# A minibinder against a Rhodocyclales nucleotidyltransferase domain

Target sequence: MADRLVWAFVYGSMAKGSDHAGSDIDLMLIGENLGYGDVVERLLPVEERLGRRINPTIYTPADWLAKTAAGNSFVLRVSEQDKINLIGGPPPEEPAHEQ

Starting binder, 86 residues: SNVLNLPGMPIDSEAFRREVRRFLRENGVSPSQIRIVMEVLEEYIRSGRDISERRDGLTVSIMRTPRVHIIVVEGDDFVLLIRVAR

Predicted structure:
Amino acid sequence: MADRLVWAFVYGSMAKGSDHAGSDIDLMLIGENLGYGDVVERLLPVEERLGRRINPTIYTPADWLAKTAAGNSFVLRVSEQDKINLIGGPPPEEPAHEQ
Amino acid sequence: SNVLNLPGMPIDSEAFRREVRRFLRENGVSPSQIRIVMEVLEEYIRSGRDISERRDGLTVSIMRTPRVHIIVVEGDDFVLLIRVAR
């Protein structure tokens, strides 16, 4: 799974340091060929160990970029808040070498 | 929170339907959108097959894994996940 991820990060109350015992962990996963079923199954033992639910949201890099360009309110809100980065970083908007 | 995690309960039970509706209402899903989610759920229950439908600006995906049933409800400014243990 990790080799299919372009970017993975925690956001929401956990990332802001405002969480409490039992707060959900909001997890963003950006990558190719990620499915909710497989992701949820892999997260179940982690949830059990932590005593917290993990709320995954999955986008392809193309979906993330399209929603960002369109000004999607959820994606912009997540983009603007504090994050705990786990893997990688934001997908490039254009061919990467032009940046 | 954007996740509803339920212990093993029958997905064709009235109790499960009440929990799903309550969770959706609490998260601001409109009555017409809730109806869409429940219709897709009934189709999932009847067919036993994974399903993904887009209606009225809402995407509803319902799928089955070895341990859980998963409902994903995506609107313009939310993504909601409902899980129930099998």
């Amino acid at each position: 799974m990790a080799d299919r991820l372009v970017w993975a990060f925690v956001y929401g109350s956990m990332a802001k340091g405002s969480d409490h015992a039992g707060s959900d962990i909001d997890l963003m996963l950006i990558g190719e060929n990620l499915g909710y079923g497989d992701v949820v199954e892999r997260l179940l033992p982690v949830e059990e160990r932590l005593g917290r639910r993990i709320n995954p949201t999955i986008y392809t890099p193309a979906d993330w970029l399209a929603k960002t360009a369109a000004g999607n309110s959820f994606v912009l809100r997540v983009s603007e808040q504090d994050k705990i980065n786990l893997i990688g970083g934001p997908p490039p908007e254009e061919p990467a070498h032009e940046q | 929170s954007n996740v509803l995690n339920l212990p093993g309960m029958p997905i064709d039970s009235e109790a499960f339907r009440r929990e799903v509706r309550r969770f959706l209402r609490e998260n601001g899903v409109s009555p017409s959108q809730i109806r869409i989610v429940m219709e897709v759920l009934e189709e999932y229950i009847r067919s036993g097959r994974d399903i993904s439908e887009r209606r009225d600006g809402l995407t509803v995906s319902i799928m089955r894994t070895p341990r859980v049933h998963i409902i994903v409800v995506e609107g313009d400014d939310f993504v909601l996940l409902i899980r129930v243990a099998r």

The target is a polymerase beta nucleotidyltransferase domain-containing protein from unclassified Rhodocyclales, possibly a single domain of it. Its site includes a helical stretch from Tyr36 to Glu47, a strand from Asn55 to Tyr59, and a patch around Lys67, Asn72 and Phe74. The binder meets it with strands 2 to 4, their connecting loops and its N-terminus.

All structures and binding effects here are computed estimates that would need testing by experiment. Each step mutates the incumbent, the best design so far, and is compared with it. Mutations are always in the binder.

## The target's Glu41 helix and Lys67 patch

Step 1 makes T65V, and predicted binding is greatly reduced. Binder Thr65, on strand 2, rests against target Gly37 and Glu41 and hydrogen-bonds to the latter. Valine has nearly the same shape and keeps the packing, but has no hydroxyl. The hydrogen bond disappears, as does one from the backbone of binder Arg67 to the same glutamate, suggesting that this carboxylate needs polar partners.

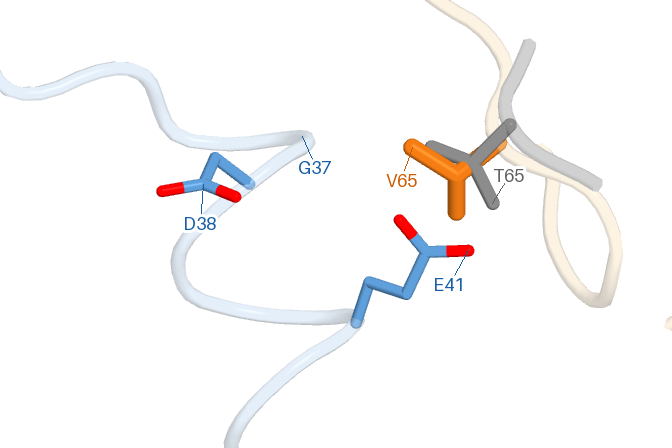
T65V beside target Gly37, Asp38 and Glu41, with the old side chain in gray, the new in orange and target residues in blue. The close-ups each come from a single predicted structure, whose polar contacts are dashed; the text follows the consensus of the predictions, so the two can differ.

Step 2 introduces E74L, and predicted affinity is much lower. Binder Glu74, on strand 3, forms a salt bridge with target Lys67, which uncharged leucine cannot do. That loss is a plausible cause, although the variant cannot be placed reliably on the target.

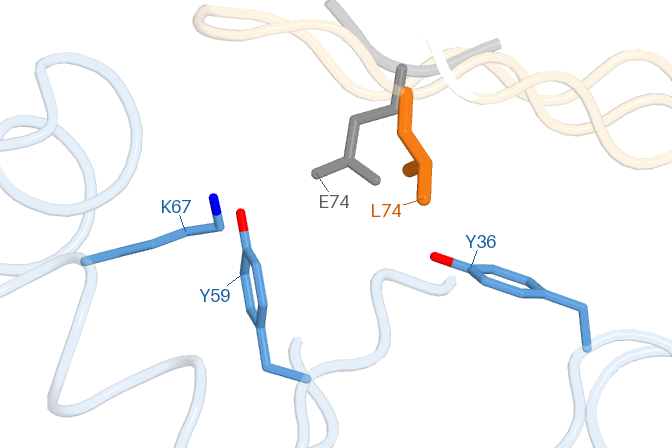
E74L with target Tyr36, Tyr59 and Lys67.

In step 3, I70E is predicted to be damaging. Binder Ile70, also on strand 3, lies against target Val40, a hydrophobic neighbor poorly suited to a carboxylate. The binder adopts a different pose, in which Glu70 packs against and hydrogen-bonds to target Tyr59 and pairs with target Lys67. These contacts apparently do not make up for the original arrangement.

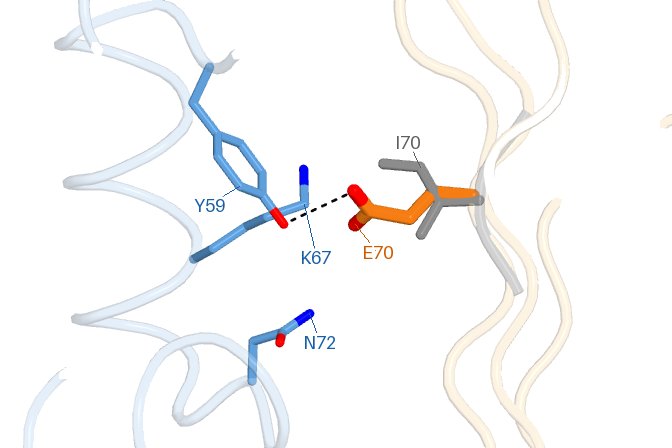
I70E with target Tyr59, Lys67 and Asn72, the old binder laid onto the new pose.

## The binder's loops and neighboring strands

Step 4 combines L6G and D76N, and predicted binding is improved. Binder position 6 has no persistent target contact before or after. In the loop preceding strand 4, binder Asp76 hydrogen-bonds through the backbone to target Asn72, whereas Asn76 only grazes target Asn72, Ser73 and Phe74. The contacts do not explain the gain, and neither mutation can be credited alone. Both pass into the new incumbent.

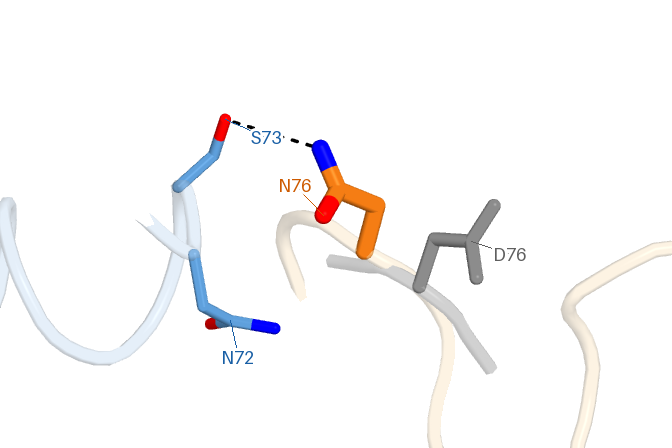
D76N with target Asn72 and Ser73.

With T65Q and V79I in step 5, the binder is far less likely to bind, by the model. In the incumbent, Thr65 hydrogen-bonds to target Glu41, while binder Val79, on strand 4, sits against target Thr57 and Phe74. Both replacements are larger and might crowd their sites, but no dependable pose emerges to test that idea.

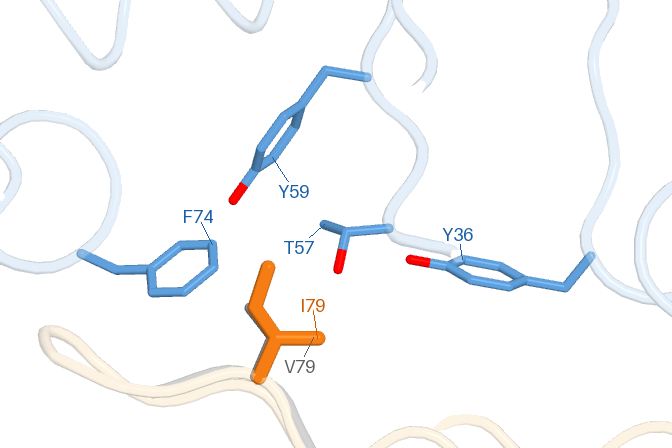
V79I with target Tyr36, Thr57, Tyr59 and Phe74, the variant laid onto the earlier pose.

Step 6 pairs N5W with T65K, and predicted affinity is lower. Binder Trp5 retains asparagine's contact with target Arg53, adds packing against target Glu47 and hydrogen-bonds to target Asn55. Binder Lys65 still touches target Gly37 and Glu41 but, despite its complementary charge, does not replace threonine's hydrogen bond. Binder Arg67 loses its backbone hydrogen bond and salt bridge to target Glu41, pairing with target Glu48 instead. Disruption around the target's Glu41 may outweigh the additions.

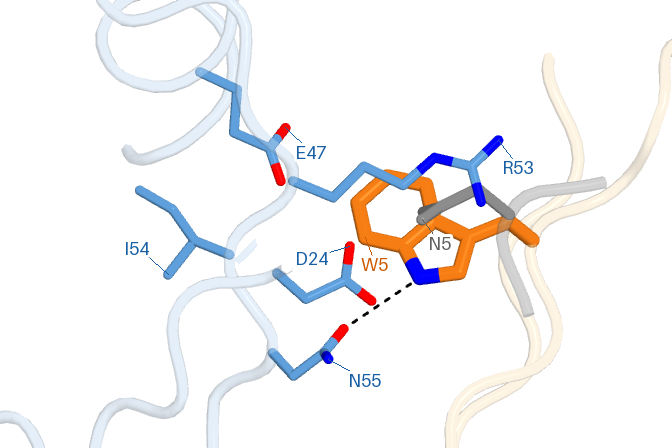
N5W with target Asp24, Glu47, Arg53, Ile54 and Asn55.

Step 7 makes N5W together with V72G, and predicted binding is sharply reduced. This time binder Trp5 finds no stable partner, giving up the contact with target Arg53. Glycine removes the packing of binder Val72 against target Tyr36 and may also loosen strand 3. Either mutation could contribute.

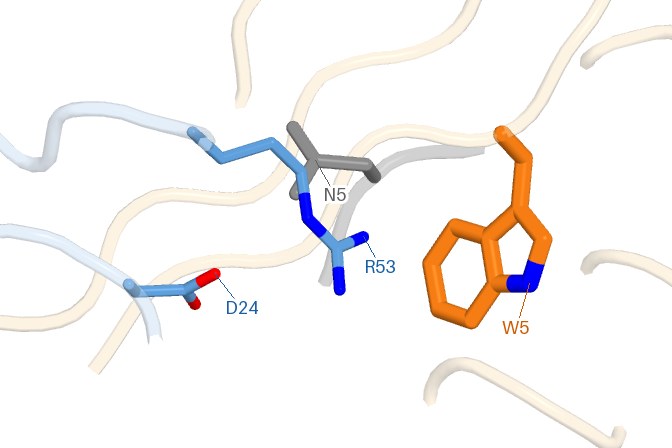
N5W with target Asp24 and Arg53.

The step 8 mutations, P66R, E74K, D77S and V79I, are together predicted to be highly damaging. The pose shifts. Binder Arg66 only brushes target Glu41, against which proline packs, and binder Ser77 loses aspartate's backbone hydrogen bond to target Arg77. Binder Ile79 leaves target Thr57 and Phe74 for Tyr59. Binder Lys74 forfeits glutamate's hydrogen bond to target Tyr59 and salt bridge to target Lys67. Reversing the charge beside a lysine is a likely liability, though it is not isolated here.

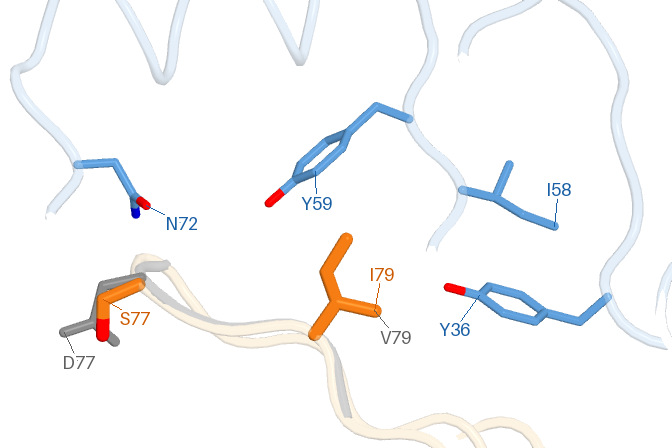
V79I and D77S with target Tyr36, Ile58, Tyr59 and Asn72, the old binder laid onto the new pose.

## The surface around target Val40 and the interface rim

Step 9 makes I70P, and predicted binding is reduced. Binder Pro70 gives up isoleucine's packing against target Val40 and only skims target Gly37. Proline also lacks the backbone NH used in strand pairing, so both lost packing and a distorted sheet may matter.

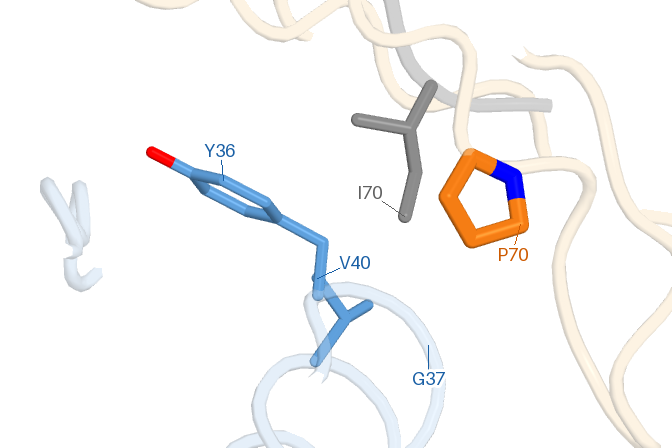
I70P with target Tyr36, Gly37 and Val40.

In step 10, V68F is predicted to be advantageous. Binder Val68, on strand 3, scarcely reaches target Val40 and Glu41. Phenylalanine extends farther and settles against target Val40 and Leu44, probably burying hydrophobic surface that valine leaves exposed. Binder Asn76 also gains a hydrogen bond to target Asn72. This design becomes the incumbent.

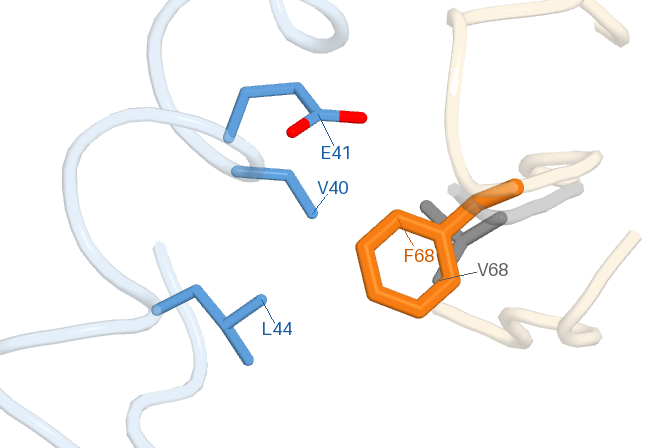
V68F with target Val40, Glu41 and Leu44.

After S32R in step 11, predicted affinity is lower. Neither serine nor arginine at this position in binder helix 2 maintains contact with the target. Elsewhere, binder Ser1 loses its hydrogen bond to target Asp24, and binder Glu74 loses its bonds to target Tyr59 and Lys67 while approaching the like-charged target Asp63. How the mutation would cause these distant changes is unclear.

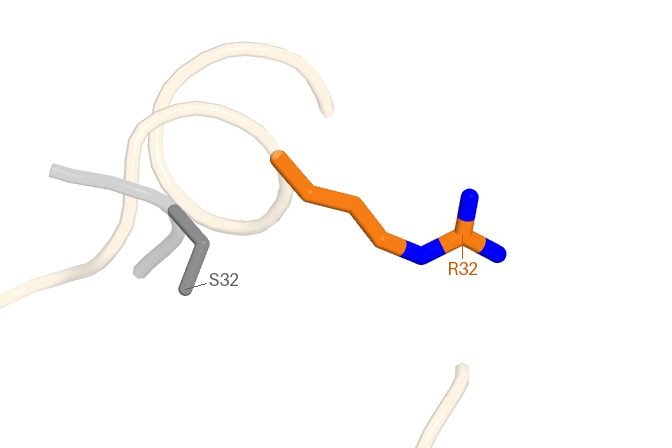
S32R, with no target residue close enough to be drawn.

Step 12 introduces R83N, leaving the binder much less likely to bind, by the model. Binder Arg83, on strand 4, forms a salt bridge with target Glu47, despite lying near the positive target Arg53. Shorter, neutral asparagine makes only a glancing contact with target Val40. The links from binder Ser1 to target Asp24 and binder Glu74 to target Lys67 also vanish. The arginine's salt bridge appears to be worth more than any repulsion costs.

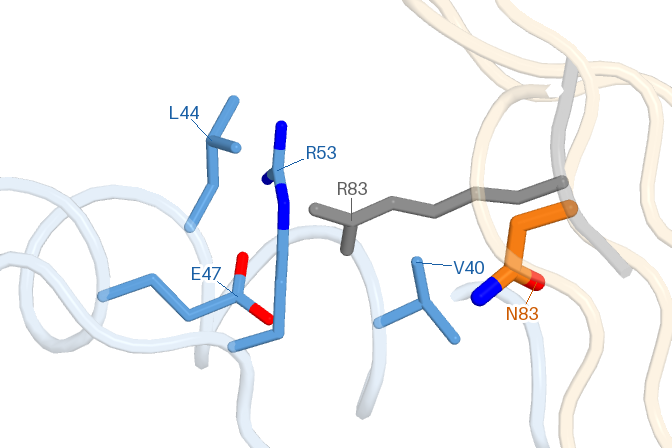
R83N with target Val40, Leu44, Glu47 and Arg53.

Step 13 combines E74D and F78L, and predicted binding is reduced. Binder Asp74 keeps the negative charge but engages neither target Tyr59 nor Lys67, perhaps because it is a methylene too short. On strand 4, binder Leu78 fits against target Phe74 more closely than phenylalanine does. However, binder Met63 also loses its contact with target Tyr36, and binder Arg67 its salt bridge to target Glu41. New hydrogen bonds from the binder's loops apparently fail to compensate.

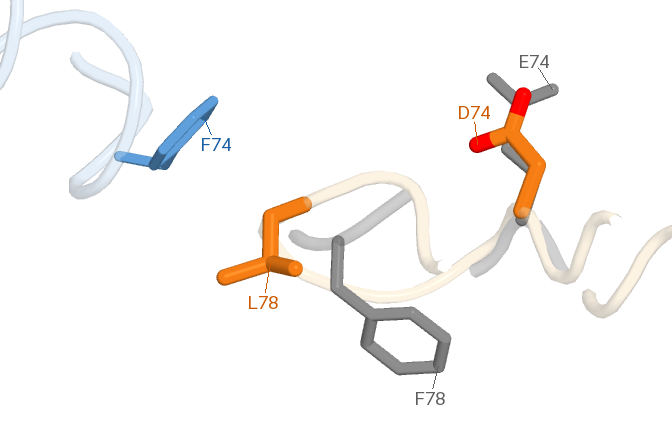
E74D and F78L with target Phe74, the old binder laid onto the new pose.

For N2F with F78R, in step 14, predicted affinity is lower. Binder Phe2 grazes target Arg53 rather than Asp26 and Asn55, and binder position 78 stays marginal to target Phe74. The binder's N-terminus rearranges: Ser1 releases target Asp24, Val3 moves from target Asn55 to Arg53, and Asn5 loses target Arg53. These changes may contribute, but the two mutations cannot be separated.

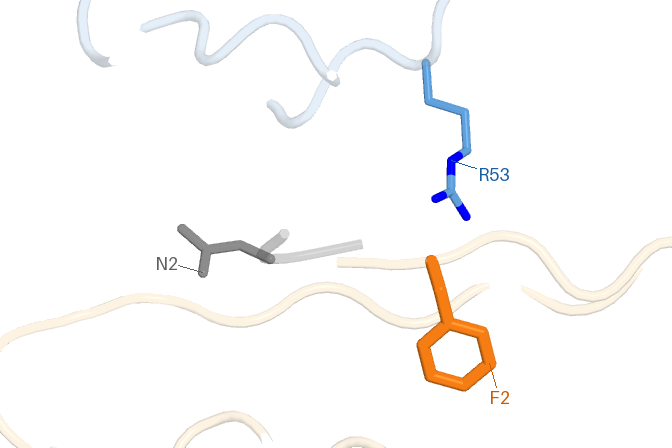
N2F with target Arg53, the old binder laid onto the new pose.

Step 15 makes I70Q, which is predicted to be severely damaging. A polar amide replaces the binder's hydrophobic contact with target Val40, and the model finds no trustworthy pose. As with glutamate, polarity seems ill suited to this position.

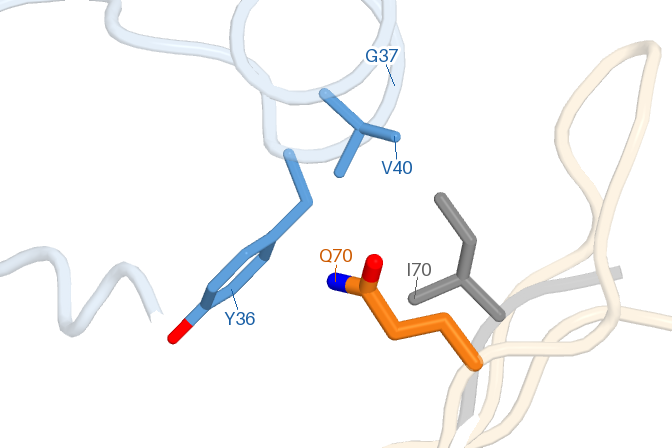
I70Q with target Tyr36, Gly37 and Val40.

Step 16 pairs I70L with F78W, and predicted binding is greatly reduced. Binder Leu70 keeps the contact with target Val40 and adds target Tyr36, while binder Trp78 loses even the light touch on target Phe74. Binder Met63 comes away from target Tyr36, and binder Glu74 from target Tyr59 and Lys67. Leucine's different branching or tryptophan's bulk could be responsible, so hydrophobicity at binder position 70 is no guarantee by itself.

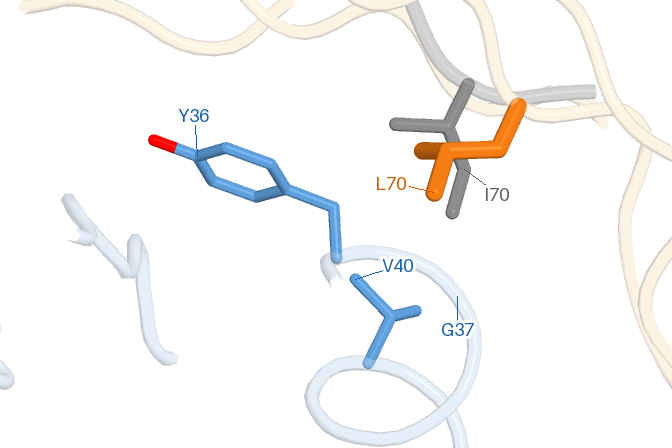
I70L with target Tyr36, Gly37 and Val40.

## The binder's face over target Tyr36 and Glu41

Step 17 brings together S32R, R49V, S61Q and T65S, and the binder is more likely to bind, by the model. Binder positions 32 and 49 remain away from the target, and binder Gln61, on strand 2, makes a new, faint contact with target Tyr36. Binder Ser65 preserves the packing against target Gly37 and Glu41 and the hydrogen bond to Glu41, consistent with a preference for a small hydroxyl-bearing side chain. Binder Glu74 adds packing against target Tyr59. No single mutation can be credited, and S32R alone is unfavorable in step 11. All four enter the incumbent.

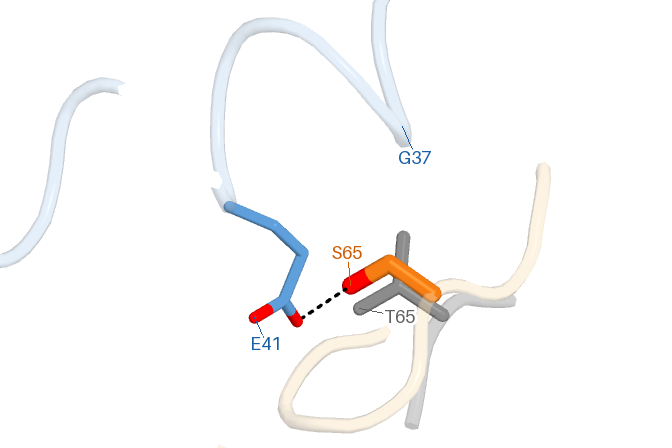
T65S with target Gly37 and Glu41.

With N2D, M63E, V72S and L81G in step 18, predicted affinity is far lower. Binder position 2 stays peripheral, near target Asn55. Binder Met63, Val72 and Leu81 all press against target Tyr36, with Leu81 also covering target Pro56. Their replacements are charged, polar or without a side chain, and make faint contacts at most. Stripping the hydrophobic cover from the tyrosine is the likeliest explanation, although the mutations are tested only as a group.

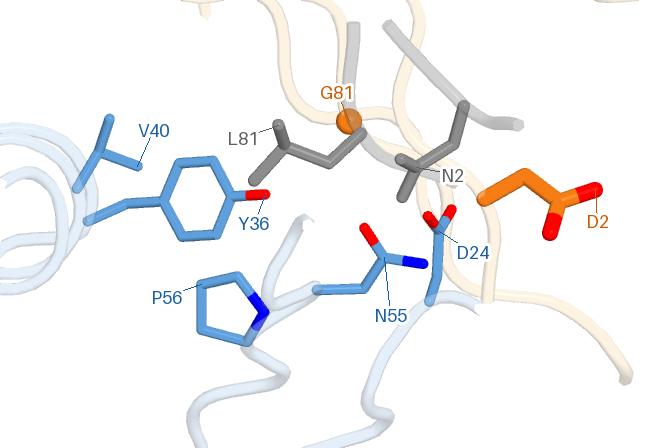
L81G and N2D with target Asp24, Tyr36, Val40, Asn55 and Pro56.

Step 19 makes P66R and E74K, and predicted binding is reduced. Binder Arg66 trades proline's packing against target Glu41 for a backbone hydrogen bond. Binder Lys74 lies against target Tyr36 and hydrogen-bonds to the backbone of target Ile58, abandoning target Tyr59 and Lys67. The lost salt bridge is again a plausible cause, though P66R may contribute.

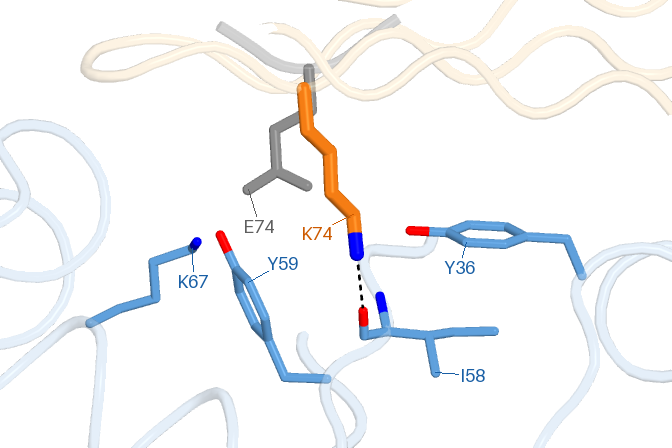
E74K with target Tyr36, Ile58, Tyr59 and Lys67.

## What the target wants

The best design is that of step 17, carrying L6G, S32R, R49V, S61Q, T65S, V68F and D76N. Its modelled interface is confident, and predicted binding is greatly improved over the start.

Final sequence: SNVLNGPGMPIDSEAFRREVRRFLRENGVSPRQIRIVMEVLEEYIRSGVDISERRDGLTVQIMRSPRFHIIVVEGNDFVLLIRVAR

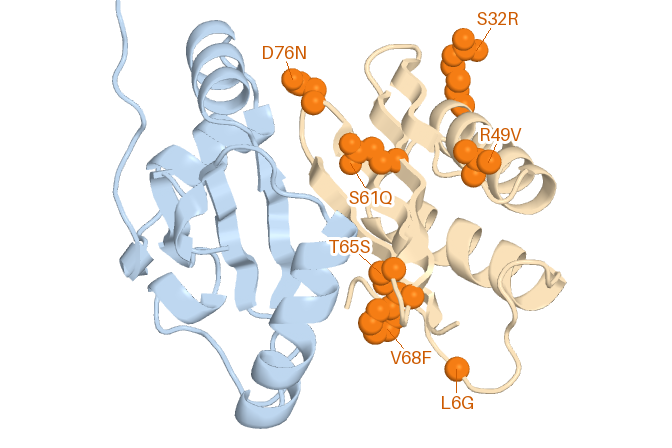
The final complex, with the target in pale blue, the binder in pale orange and side chains that differ from the start as orange spheres.

The predictions favor a hydrophobic sheet face. Binder Phe68 covers target Val40 and Leu44, and binder Ile70 meets target Tyr36 and Val40. Binder Met63, Val72 and Leu81 surround target Tyr36, while binder Val79 meets target Thr57 and Phe74, although these four are tested only in combinations.

Around that face, the predictions favor precisely placed polar groups: serine or threonine at binder position 65, with the Pro66–Arg67 loop, for target Glu41; glutamate at 74 for target Tyr59 and Lys67; and arginine at 83 for target Glu47. In the best design, binder Asn76 and Asp77 add polar contacts with target Asn72, Ser73, Phe74 and Arg77.

They disfavor losing the hydroxyl at binder position 65, polar residues or proline at 70, removing the charge at 74 or 83, and thinning the cover over target Tyr36. Designs that shorten or reverse the acid at binder position 74 also fare poorly, and extra contacts at the rim do not rescue those that disturb these central interactions.